Designing an antibody Fv against an AlpA family phage regulatory protein

The target is the AlpA family phage regulatory protein of Aromatoleum aromaticum: MSSSATTHAIELGTVKDVAAILTIHEKTVWRWMREDDTFPRQIRLSSACSRWDLNAVRAWIAGRVEVQQ

The starting Fv, with its heavy (H:) and light (L:) chains each numbered sequentially, is: VH: QVQLVESGGGLVQPGGSLRLSCAASGLTFEDYYMNWVRQAPGKGLEWVSVISVRGTTTYADSVKGRFTISRHNSKNTLYLEMNSLRPEDTAVYYCARDDLLYDTGMDVWGQGTTVTVSS VL: DIQLTQSPSSLSASVGDRVTITCQASQDISSYLNWYQQKPGKAPKLLIYDANKLHTGVPSRFSASGSGTDFTFTISSLQPEDIATYYCQHDGSGPDGKYTFGGGTKVEIK

Predicted starting complex, target first:
């Protein structure tokens, strides 16, 4: 029996994409990233270019919903 | 009706310590990031420190290791403990709230309290 | 760290004049820039947030624009009560997380 899961393509997004997924302001994304050690970290492609793994962002919010039940 | 009032400023010698307070009223204090911003005589504004709603702190490099920001939410009070004071710390110190609800800038400021570090 | 360079450092203008102040960031800060007014002896007052949005109660003669590294603040018709120093400010949003003020622009009436 294989334990391999189907790997989705890496989906990178901007701070705007993260904000849309979480239904929060862009500035809140930046603040949560720095304040909450569990929040997904940025991937700095350059000093002026930051991206997030959007699958990690979705997993993060899904985990919080389960805990609050 | 929202009001911030700083206190605790004064004259202190280099190497001394001072604790500033900022009393807040007319707001749900625990919901806001709170800042200290200072202004040396005849100079521009300089950000000093911020404390989040969860108590996470960030400092300007010029004060890191010497200053400690803290908050006491049940007292609606923000604090700045300043140690190892230097003449260049001489300034008017403002507290300011950062409005997380609308993601605006520092929309409410106190009147300031003056710190003078001199021999 | 982000550095903000304001120009000019001071200016004099007549009542009714259009006044323009610029702020240049050392790197791209998107729209994460605010503008403050500080009158002599007073605490700063927020005028503009998120690059171009007027704070509640601010007169419509104040406006601002820009994104990235180049930002502009405008007073469309200078009034006597607008004598103040104006500061741009990066609010720590973005990769650095630290707040920064520009050096200020002192506005006087001729």
């Amino acid at each position: 029996m294989s334990s391999s899961a189907t790997t989705h393509a890496i989906e990178l997004g901007t701070v705007k994409d993260v904000a849309a997924i979480l239904t929060i302001h862009e500035k809140t994304v930046w603040r949560w990233m720095r304040e909450d050690d569990t929040f997904p970290r940025q991937i700095r492609l350059s000093s002026a270019c930051s991206r997030w793994d959007l699958n990690a962002v979705r997993a993060w919010i899904a985990g919080r919903v389960e805990v609050q039940q | 009706q929202v009001q911030l009032v700083e206190s605790g400023g004064g004259l202190v010698q280099p190497g001394g310590s001072l604790r500033l307070s900022c009393a807040a009223s007319g707001l749900t204090f625990e919901d806001y990031y709170m800042n200290w911003v200072r202004q040396a005589p005849g100079k521009g504004l300089e950000w000093v420190s911020v404390i989040s709603v969860r108590g996470t702190t960030t400092y300007a490099d010029s004060v890191k290791g010497r200053f400690t920001i803290s908050r006491h939410n049940s007292k609606n009070t923000l604090y700045l403990e300043m140690n190892s004071l230097r003449p260049e710390d001489t300034a008017v110190y403002y507290c300011a709230r950062d409005d997380l609800l609308y993601d605006t800038g520092m929309d409410v400021w106190g009147q300031g309290t003056t710190v003078t570090v001199s021999s | 760290d982000i550095q903000l360079t304001q120009s000019p450092s001071s200016l004099s203008a007549s009542v009714g004049d259009r006044v323009t102040i610029t702020c240049q960031a050392s790197q791209d800060i998107s729209s994460y820039l605010n503008w403050y007014q500080q009158k002599p002896g007073k605490a700063p007052k927020l005028l503009i947030y998120d690059a171009n949005k007027l704070h509640t109660g601010v007169p419509s003669r104040f406006s601002a624009s820009g994104s990235g590294t180049d930002f502009t603040f405008t007073i469309s018709s200078l009034q006597p009560e607008d004598i103040a120093t104006y500061y741009c400010q990066h609010d720590g949003s973005g990769p650095d997380g630290k707040y920064t003020f520009g050096g200020g622009t002192k506005v006087e009436i001729k």

Every structure here comes from a model, and every effect on binding is computed from those structures rather than measured.

1. Q: H:L100, in CDR-H3, rests against target R31. What follows from L to A at position H:100? A: Computed binding is about level, and the starting design is kept. The alanine forms a backbone hydrogen bond to target R31 in place of the packing, which suggests that the leucine side chain is dispensable here.

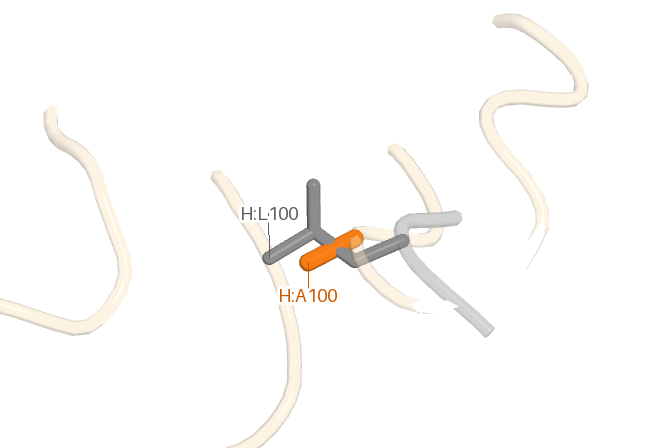
L to A at position H:100, with the old binder laid onto the new pose, the old side chain gray and the new one orange; target residues, blue in other close-ups, are too distant to appear. Dashes in these pictures mark polar contacts in a single prediction; the description keeps to bonds found in a majority of the models.

2. Q: L:P95, in CDR-L3, lies against target W30 and R44, and its backbone hydrogen-bonds to target R34. L:D50 grazes target H25 and K27, while H:D98 has no steady contact. What about P to G at position L:95, D to T at position L:50 and D to N at position H:98? A: The variant underperforms in silico. No reliable pose emerges, so contacts cannot explain it. Loosening a loop and removing acids opposite a basic surface are both plausible costs.

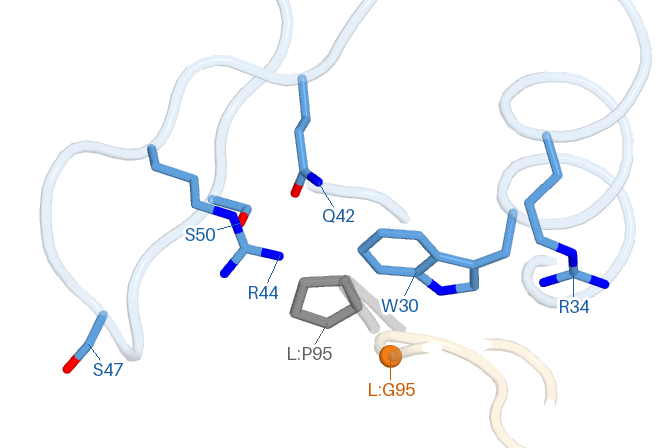
P to G at position L:95, with target residues including W30, R34 and R44.

3. Q: H:R54, in CDR-H2, forms a salt bridge with target E35, and L:G92 brushes target R34. How do R to L at position H:54 and G to K at position L:92 fare? A: Computed binding goes down sharply, and the binder cannot be placed with confidence. Leucine cannot keep the salt bridge, and lysine brings positive charge near an arginine; either could be responsible.

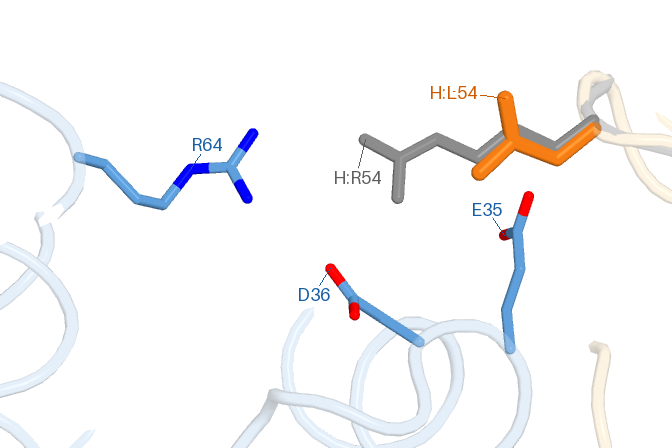
R to L at position H:54, laid onto the earlier design's pose, with target E35, D36 and R64.

4. Q: H:V53 only skims target E35, while L:P95 meets target W30, R34 and R44. What comes of V to R at position H:53 with P to S at position L:95? A: Predicted binding hardly moves, so the starting design stays. The arginine finds no steady partner, and the serine gives up the proline's packing. New polar contacts from L:D91 and L:Y99 to target R31 may compensate.

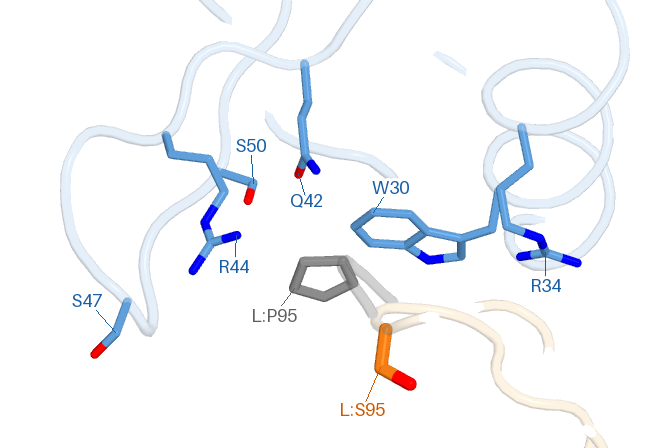
P to S at position L:95, with target residues including W30, R34 and R44.

5. Q: H:D103, in CDR-H3, leans on target K27 and hydrogen-bonds to it through the backbone. What does D to A at position H:103 do? A: It is predicted to boost binding, and this becomes the best design so far. The backbone bond survives, the backbones of H:D99 and H:L101 now bond to target R31 and T28 respectively, and H:Y102 meets target H25. The aspartate makes no salt bridge, so removing a charge that is costly to shield from water may let the loop settle.

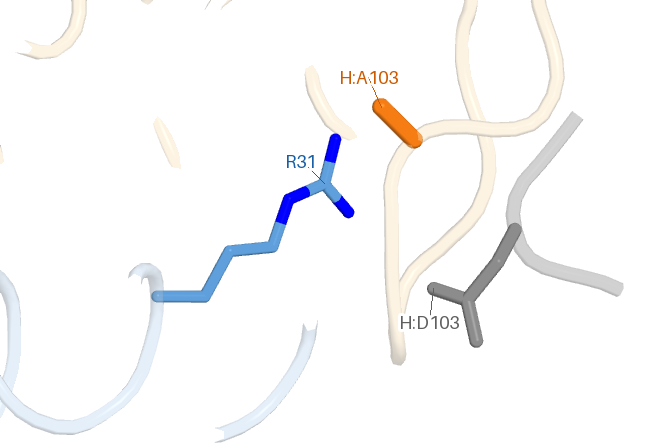
D to A at position H:103, with the old binder laid onto the new pose and target R31 shown.

6. Q: L:S93 sits against target K27, L:G97 grazes target R34, and H:S52 grazes target E35. What happens with S to W at position L:93, G to W at position L:97 and S to T at position H:52? A: Computed binding goes down. L:W93 spreads over target K27, W30, R31 and R34, L:W97 reaches target R34, and the threonine has no steady contact. However, target R31 loses its salt bridge to H:D98 and contacts with H:Y33 and H:D99, which may outweigh the added packing.

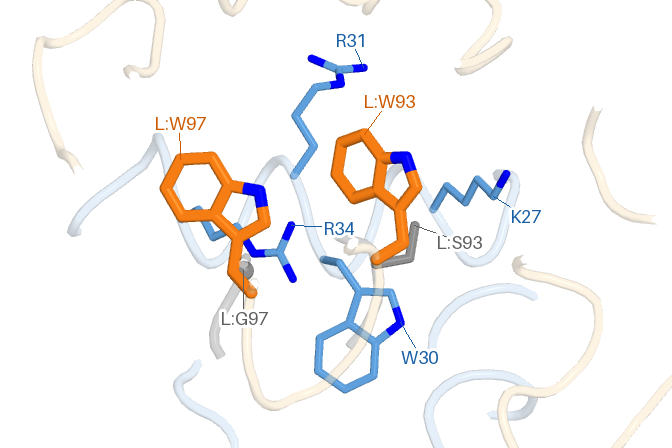
S to W at position L:93 and G to W at position L:97, with target K27, W30, R31 and R34.

7. Q: H:Y102 lies against target H25 and K27, L:D91 forms a salt bridge with that lysine, and the L:G94 backbone bonds to target R34. What of Y to R at position H:102, D to A at position L:91 and G to A at position L:94? A: The variant underperforms badly in silico, leaving no trustworthy pose. Removing an acid and adding a base near target K27 is a likely electrostatic penalty, though the lost glycine could matter too.

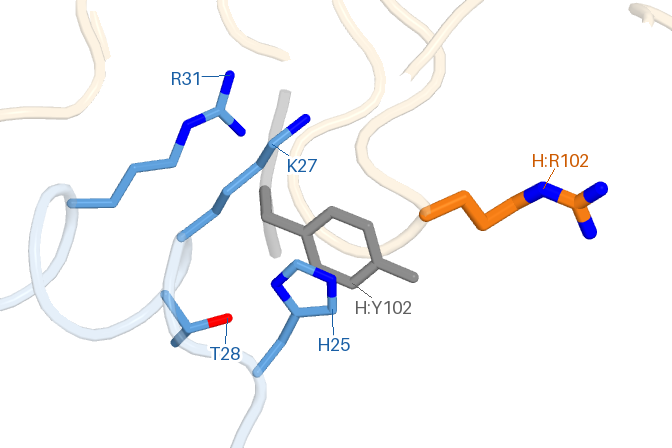
Y to R at position H:102, laid onto the earlier design's pose, with target H25, K27, T28 and R31.

8. Q: What does S to W at position L:93 do alone, replacing the serine that touches target K27? A: It is predicted to diminish binding greatly. There is no dependable pose to inspect, but the large indole may be hard to accommodate among the loops as they stand.

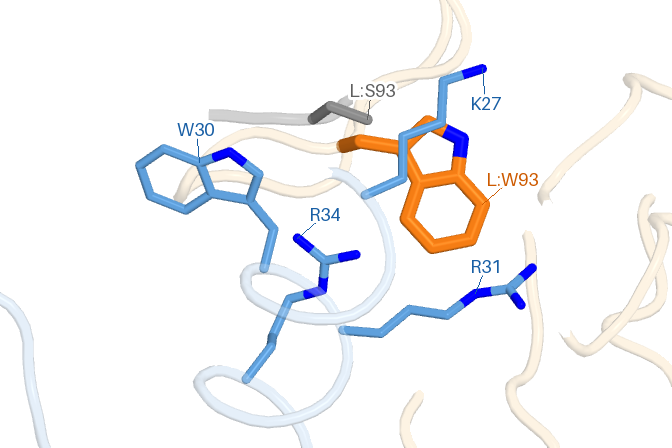
S to W at position L:93, with target K27, W30, R31 and R34.

9. Q: H:T56, in CDR-H2, lightly touches target R34 and E35. What if T to F at position H:56 accompanies S to W at position L:93, beside target K27? A: Computed binding goes down steeply. The phenylalanine covers target R34 and E35, and the tryptophan meets target K27, W30 and R31. Meanwhile CDR-H3 loses backbone hydrogen bonds to target T28 and R31, again suggesting that the added bulk disturbs the heavy chain's hold.

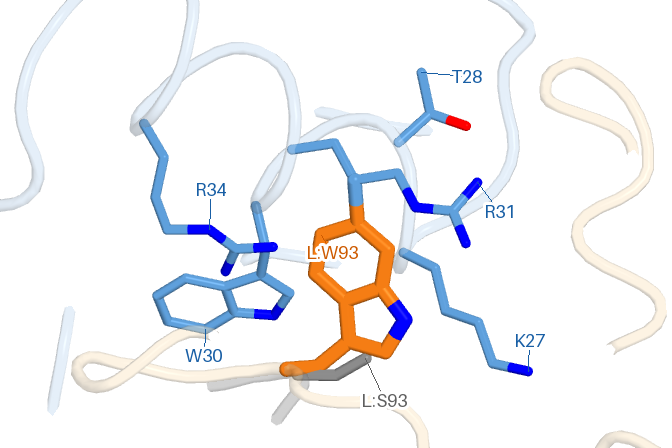
S to W at position L:93, with target K27, T28, W30, R31 and R34.

10. Q: H:S52 skims target E35, H:Y102 touches target H25 and K27, and L:P95 rests on target W30 and R44. How does the design respond to S to E at position H:52, Y to L at position H:102 and P to N at position L:95? A: It underperforms in silico by a wide margin. The glutamate pairs with target R34 but sits near the like charge of target E35. Neither the leucine nor the asparagine holds a contact, and L:D96 loses its salt bridge to target R44. Repulsion and lost packing probably both contribute.

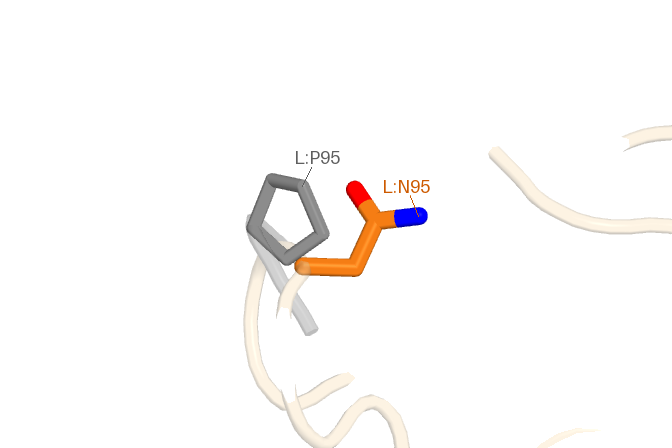
P to N at position L:95, with the old binder laid onto the new pose and no target residue near enough to draw.

11. Q: The backbones of H:L100 and H:A103 bond to target R31 and K27 respectively, and L:S93 touches the same lysine. What results from L to V at position H:100, A to Y at position H:103 and S to W at position L:93? A: The variant outperforms the best design so far in silico, and all three mutations carry forward. The tyrosine lies along target H25, K27 and T28 and hydrogen-bonds to target T28 and R31. The valine touches target R31, and the tryptophan spans target K27, W30, R31 and R34. CDR-H3 again loses bonds to target T28 and R31, but the tyrosine may now replace them, making the tryptophan affordable. No single mutation can be credited from this comparison.

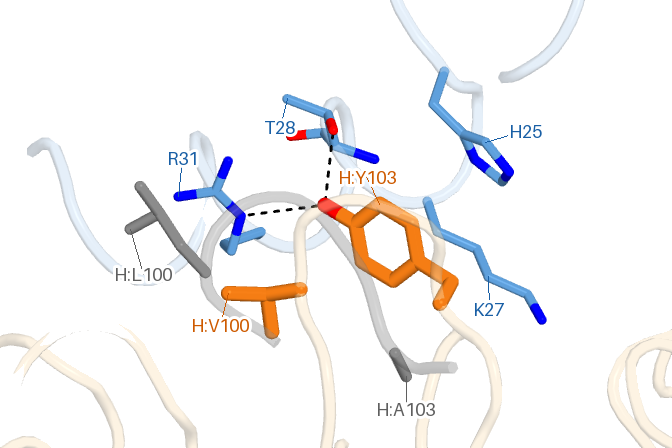
A to Y at position H:103 and L to V at position H:100, with target H25, K27, T28 and R31.

12. Q: L:P95 still rests on target W30 and R44, and L:G97 brushes target R34. What about P to V at position L:95 with G to L at position L:97? A: Computed binding is essentially unchanged, and neither is kept. The valine has no steady contact while the leucine settles against target R34, so loss and gain may cancel.

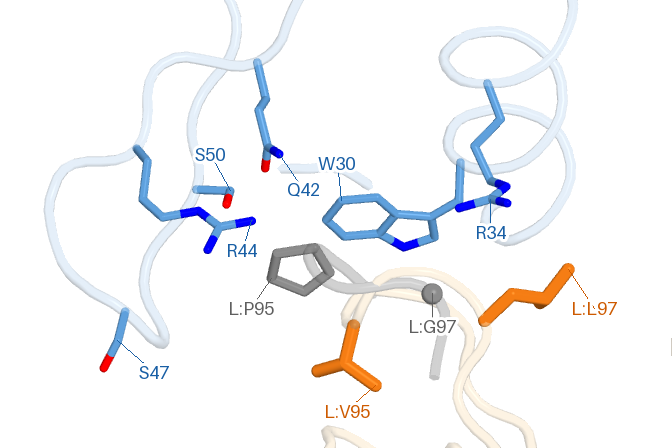
P to V at position L:95 and G to L at position L:97, with target residues including W30, R34 and R44.

13. Q: H:V53 makes only glancing contact with target E35. What is the effect of V to T at position H:53? A: The variant performs about equally in silico and is set aside. The similarly sized threonine touches the glutamate just as lightly, as expected of a peripheral position.

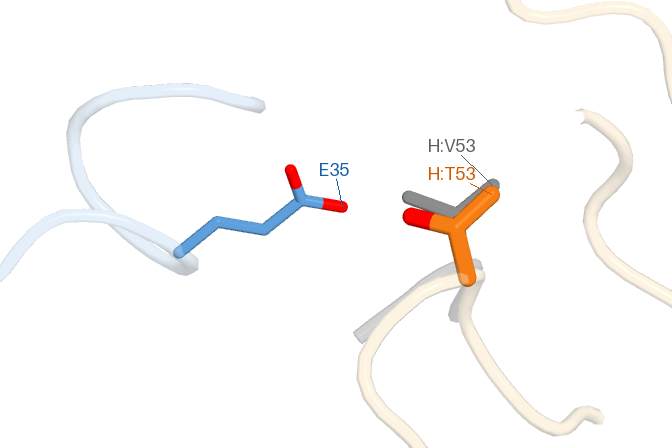
V to T at position H:53, with target E35.

14. Q: L:G94 hydrogen-bonds to target R34 through its backbone. What follows from G to Q at position L:94? A: The mutation is predicted to diminish binding. The glutamine reaches target W30, but the backbone bond disappears, and target R44 loses both its packing with L:P95 and its salt bridge with L:D96. Glycine probably permits a loop shape that positions these neighbours.

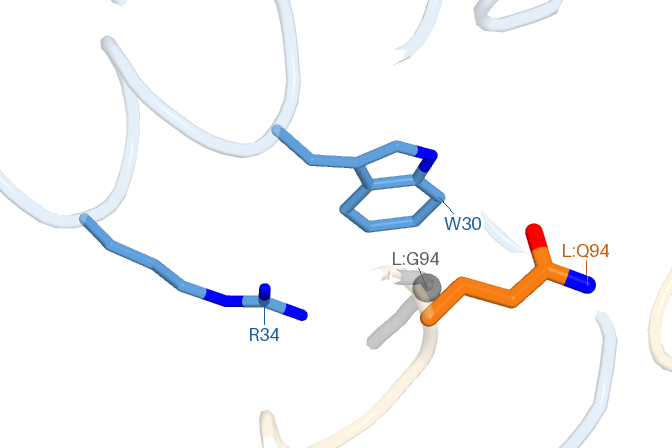
G to Q at position L:94, with target W30 and R34.

15. Q: L:Y32, in CDR-L1, lies against target E26, K27 and W30, hydrogen-bonding to the glutamate and the tryptophan. How does Y to T at position L:32 fare? A: Computed binding goes down. Of those contacts, threonine keeps only the packing against target K27. It has a hydroxyl too, but apparently lacks the reach to use it here.

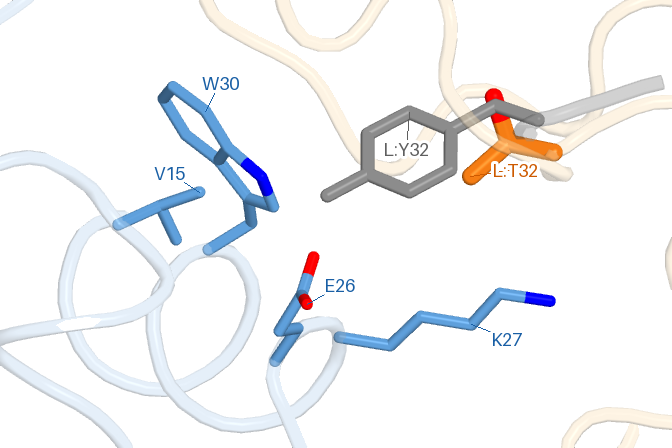
Y to T at position L:32, with target V15, E26, K27 and W30.

16. Q: H:Y103 covers target H25, K27 and T28 and hydrogen-bonds to target T28 and R31. What does Y to L at position H:103 do? A: The variant underperforms in silico. Leucine still touches target H25 and K27 but offers no side-chain hydrogen bonds. This single mutation suggests that the tyrosine's hold on target T28 and R31 matters beyond hydrophobic bulk.

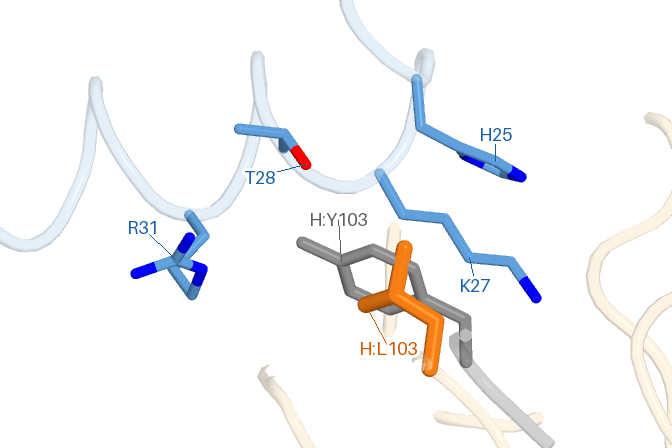
Y to L at position H:103, with target H25, K27, T28 and R31.

17. Q: L:H55, in CDR-L2, has no steady target contact, and L:G97 just reaches target R34. What comes of H to Y at position L:55 with G to W at position L:97? A: Computed binding goes up, and both join the best design so far. The tyrosine has no steady contact either, while the tryptophan lies against target R34. Aromatic rings pair well with arginine's flat, charged end, making this the likelier cause, although neither mutation is tested alone.

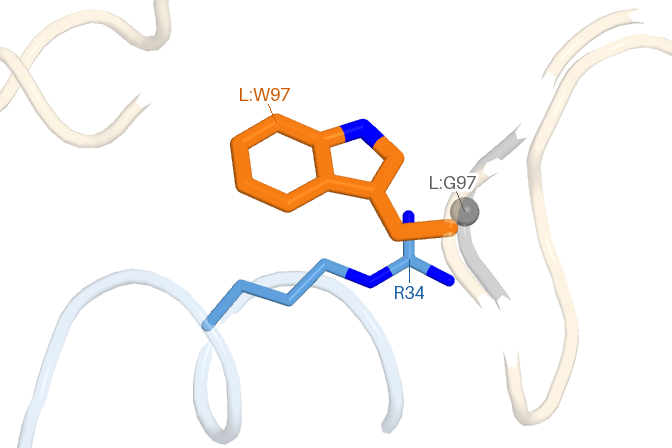
G to W at position L:97, with target R34.

18. Q: H:T56 and the L:G92 backbone both hydrogen-bond to target R34, and H:Y103 engages target H25, K27, T28 and R31. What happens with T to S at position H:56, G to A at position L:92 and Y to W at position H:103? A: Together they are predicted to diminish binding severely. The serine and alanine both lose hold of target R34. The tryptophan packs broadly and keeps a hydrogen bond to target T28, but lacks those to that residue's backbone and to target R31. The missing polar contacts are a likely cause, with each mutation's share unknown.

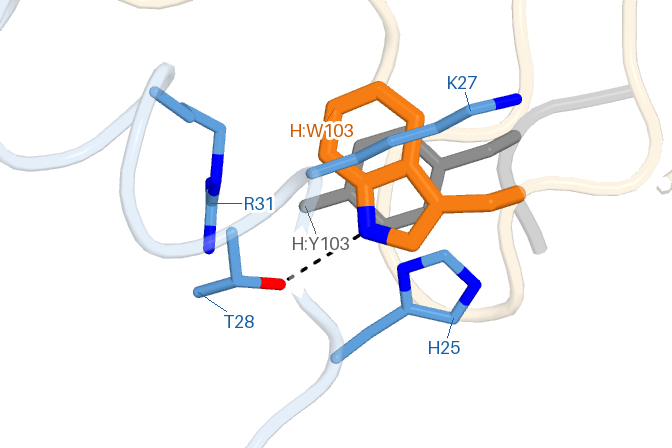
Y to W at position H:103, with target H25, K27, T28 and R31.

The best design overall is variant 17, which carries H:V100, H:Y103, L:Y55, L:W93 and L:W97. It far outperforms the starting design in silico, with moderate confidence in its modelled interface. Its sequence is: VH: QVQLVESGGGLVQPGGSLRLSCAASGLTFEDYYMNWVRQAPGKGLEWVSVISVRGTTTYADSVKGRFTISRHNSKNTLYLEMNSLRPEDTAVYYCARDDVLYYTGMDVWGQGTTVTVSS VL: DIQLTQSPSSLSASVGDRVTITCQASQDISSYLNWYQQKPGKAPKLLIYDANKLYTGVPSRFSASGSGTDFTFTISSLQPEDIATYYCQHDGWGPDWKYTFGGGTKVEIK

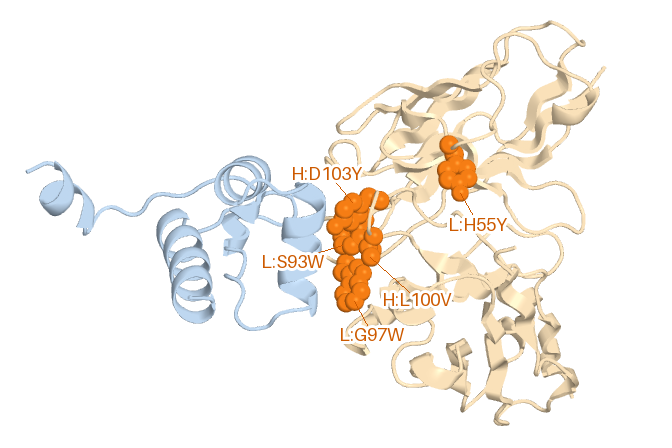
The whole final complex, with the target pale blue, the binder pale orange and side chains that differ from the start as orange spheres.

What does this target want from a binder? The predictions favor aromatic side chains along the target helix bearing K27, W30, R31 and R34, supported by hydrogen bonds and complementary charges. The clearest cases are the tyrosines at H:103 and L:32, which both pack and hydrogen-bond. Tryptophan at L:97 appears to suit target R34. Tryptophan at L:93 depends on its surroundings: strongly unfavorable alone, it enters an improved design only alongside H:V100 and H:Y103.

Around this core, the modelled interface pairs the acids L:D50 and L:D91 with target K27, and L:D96 with target R44, while H:Y33 and H:R54 meet target E35. The predictions also favor glycine at L:94, and possibly at L:92, where the backbone bonds to target R34. L:P95 covers target W30 and R44, though some variants replace it at no net computed cost. They argue against an unpaired acid at H:103, against bulk that displaces hydrogen bonds without replacing them and, less certainly, against placing like charges near target K27, R34 or E35.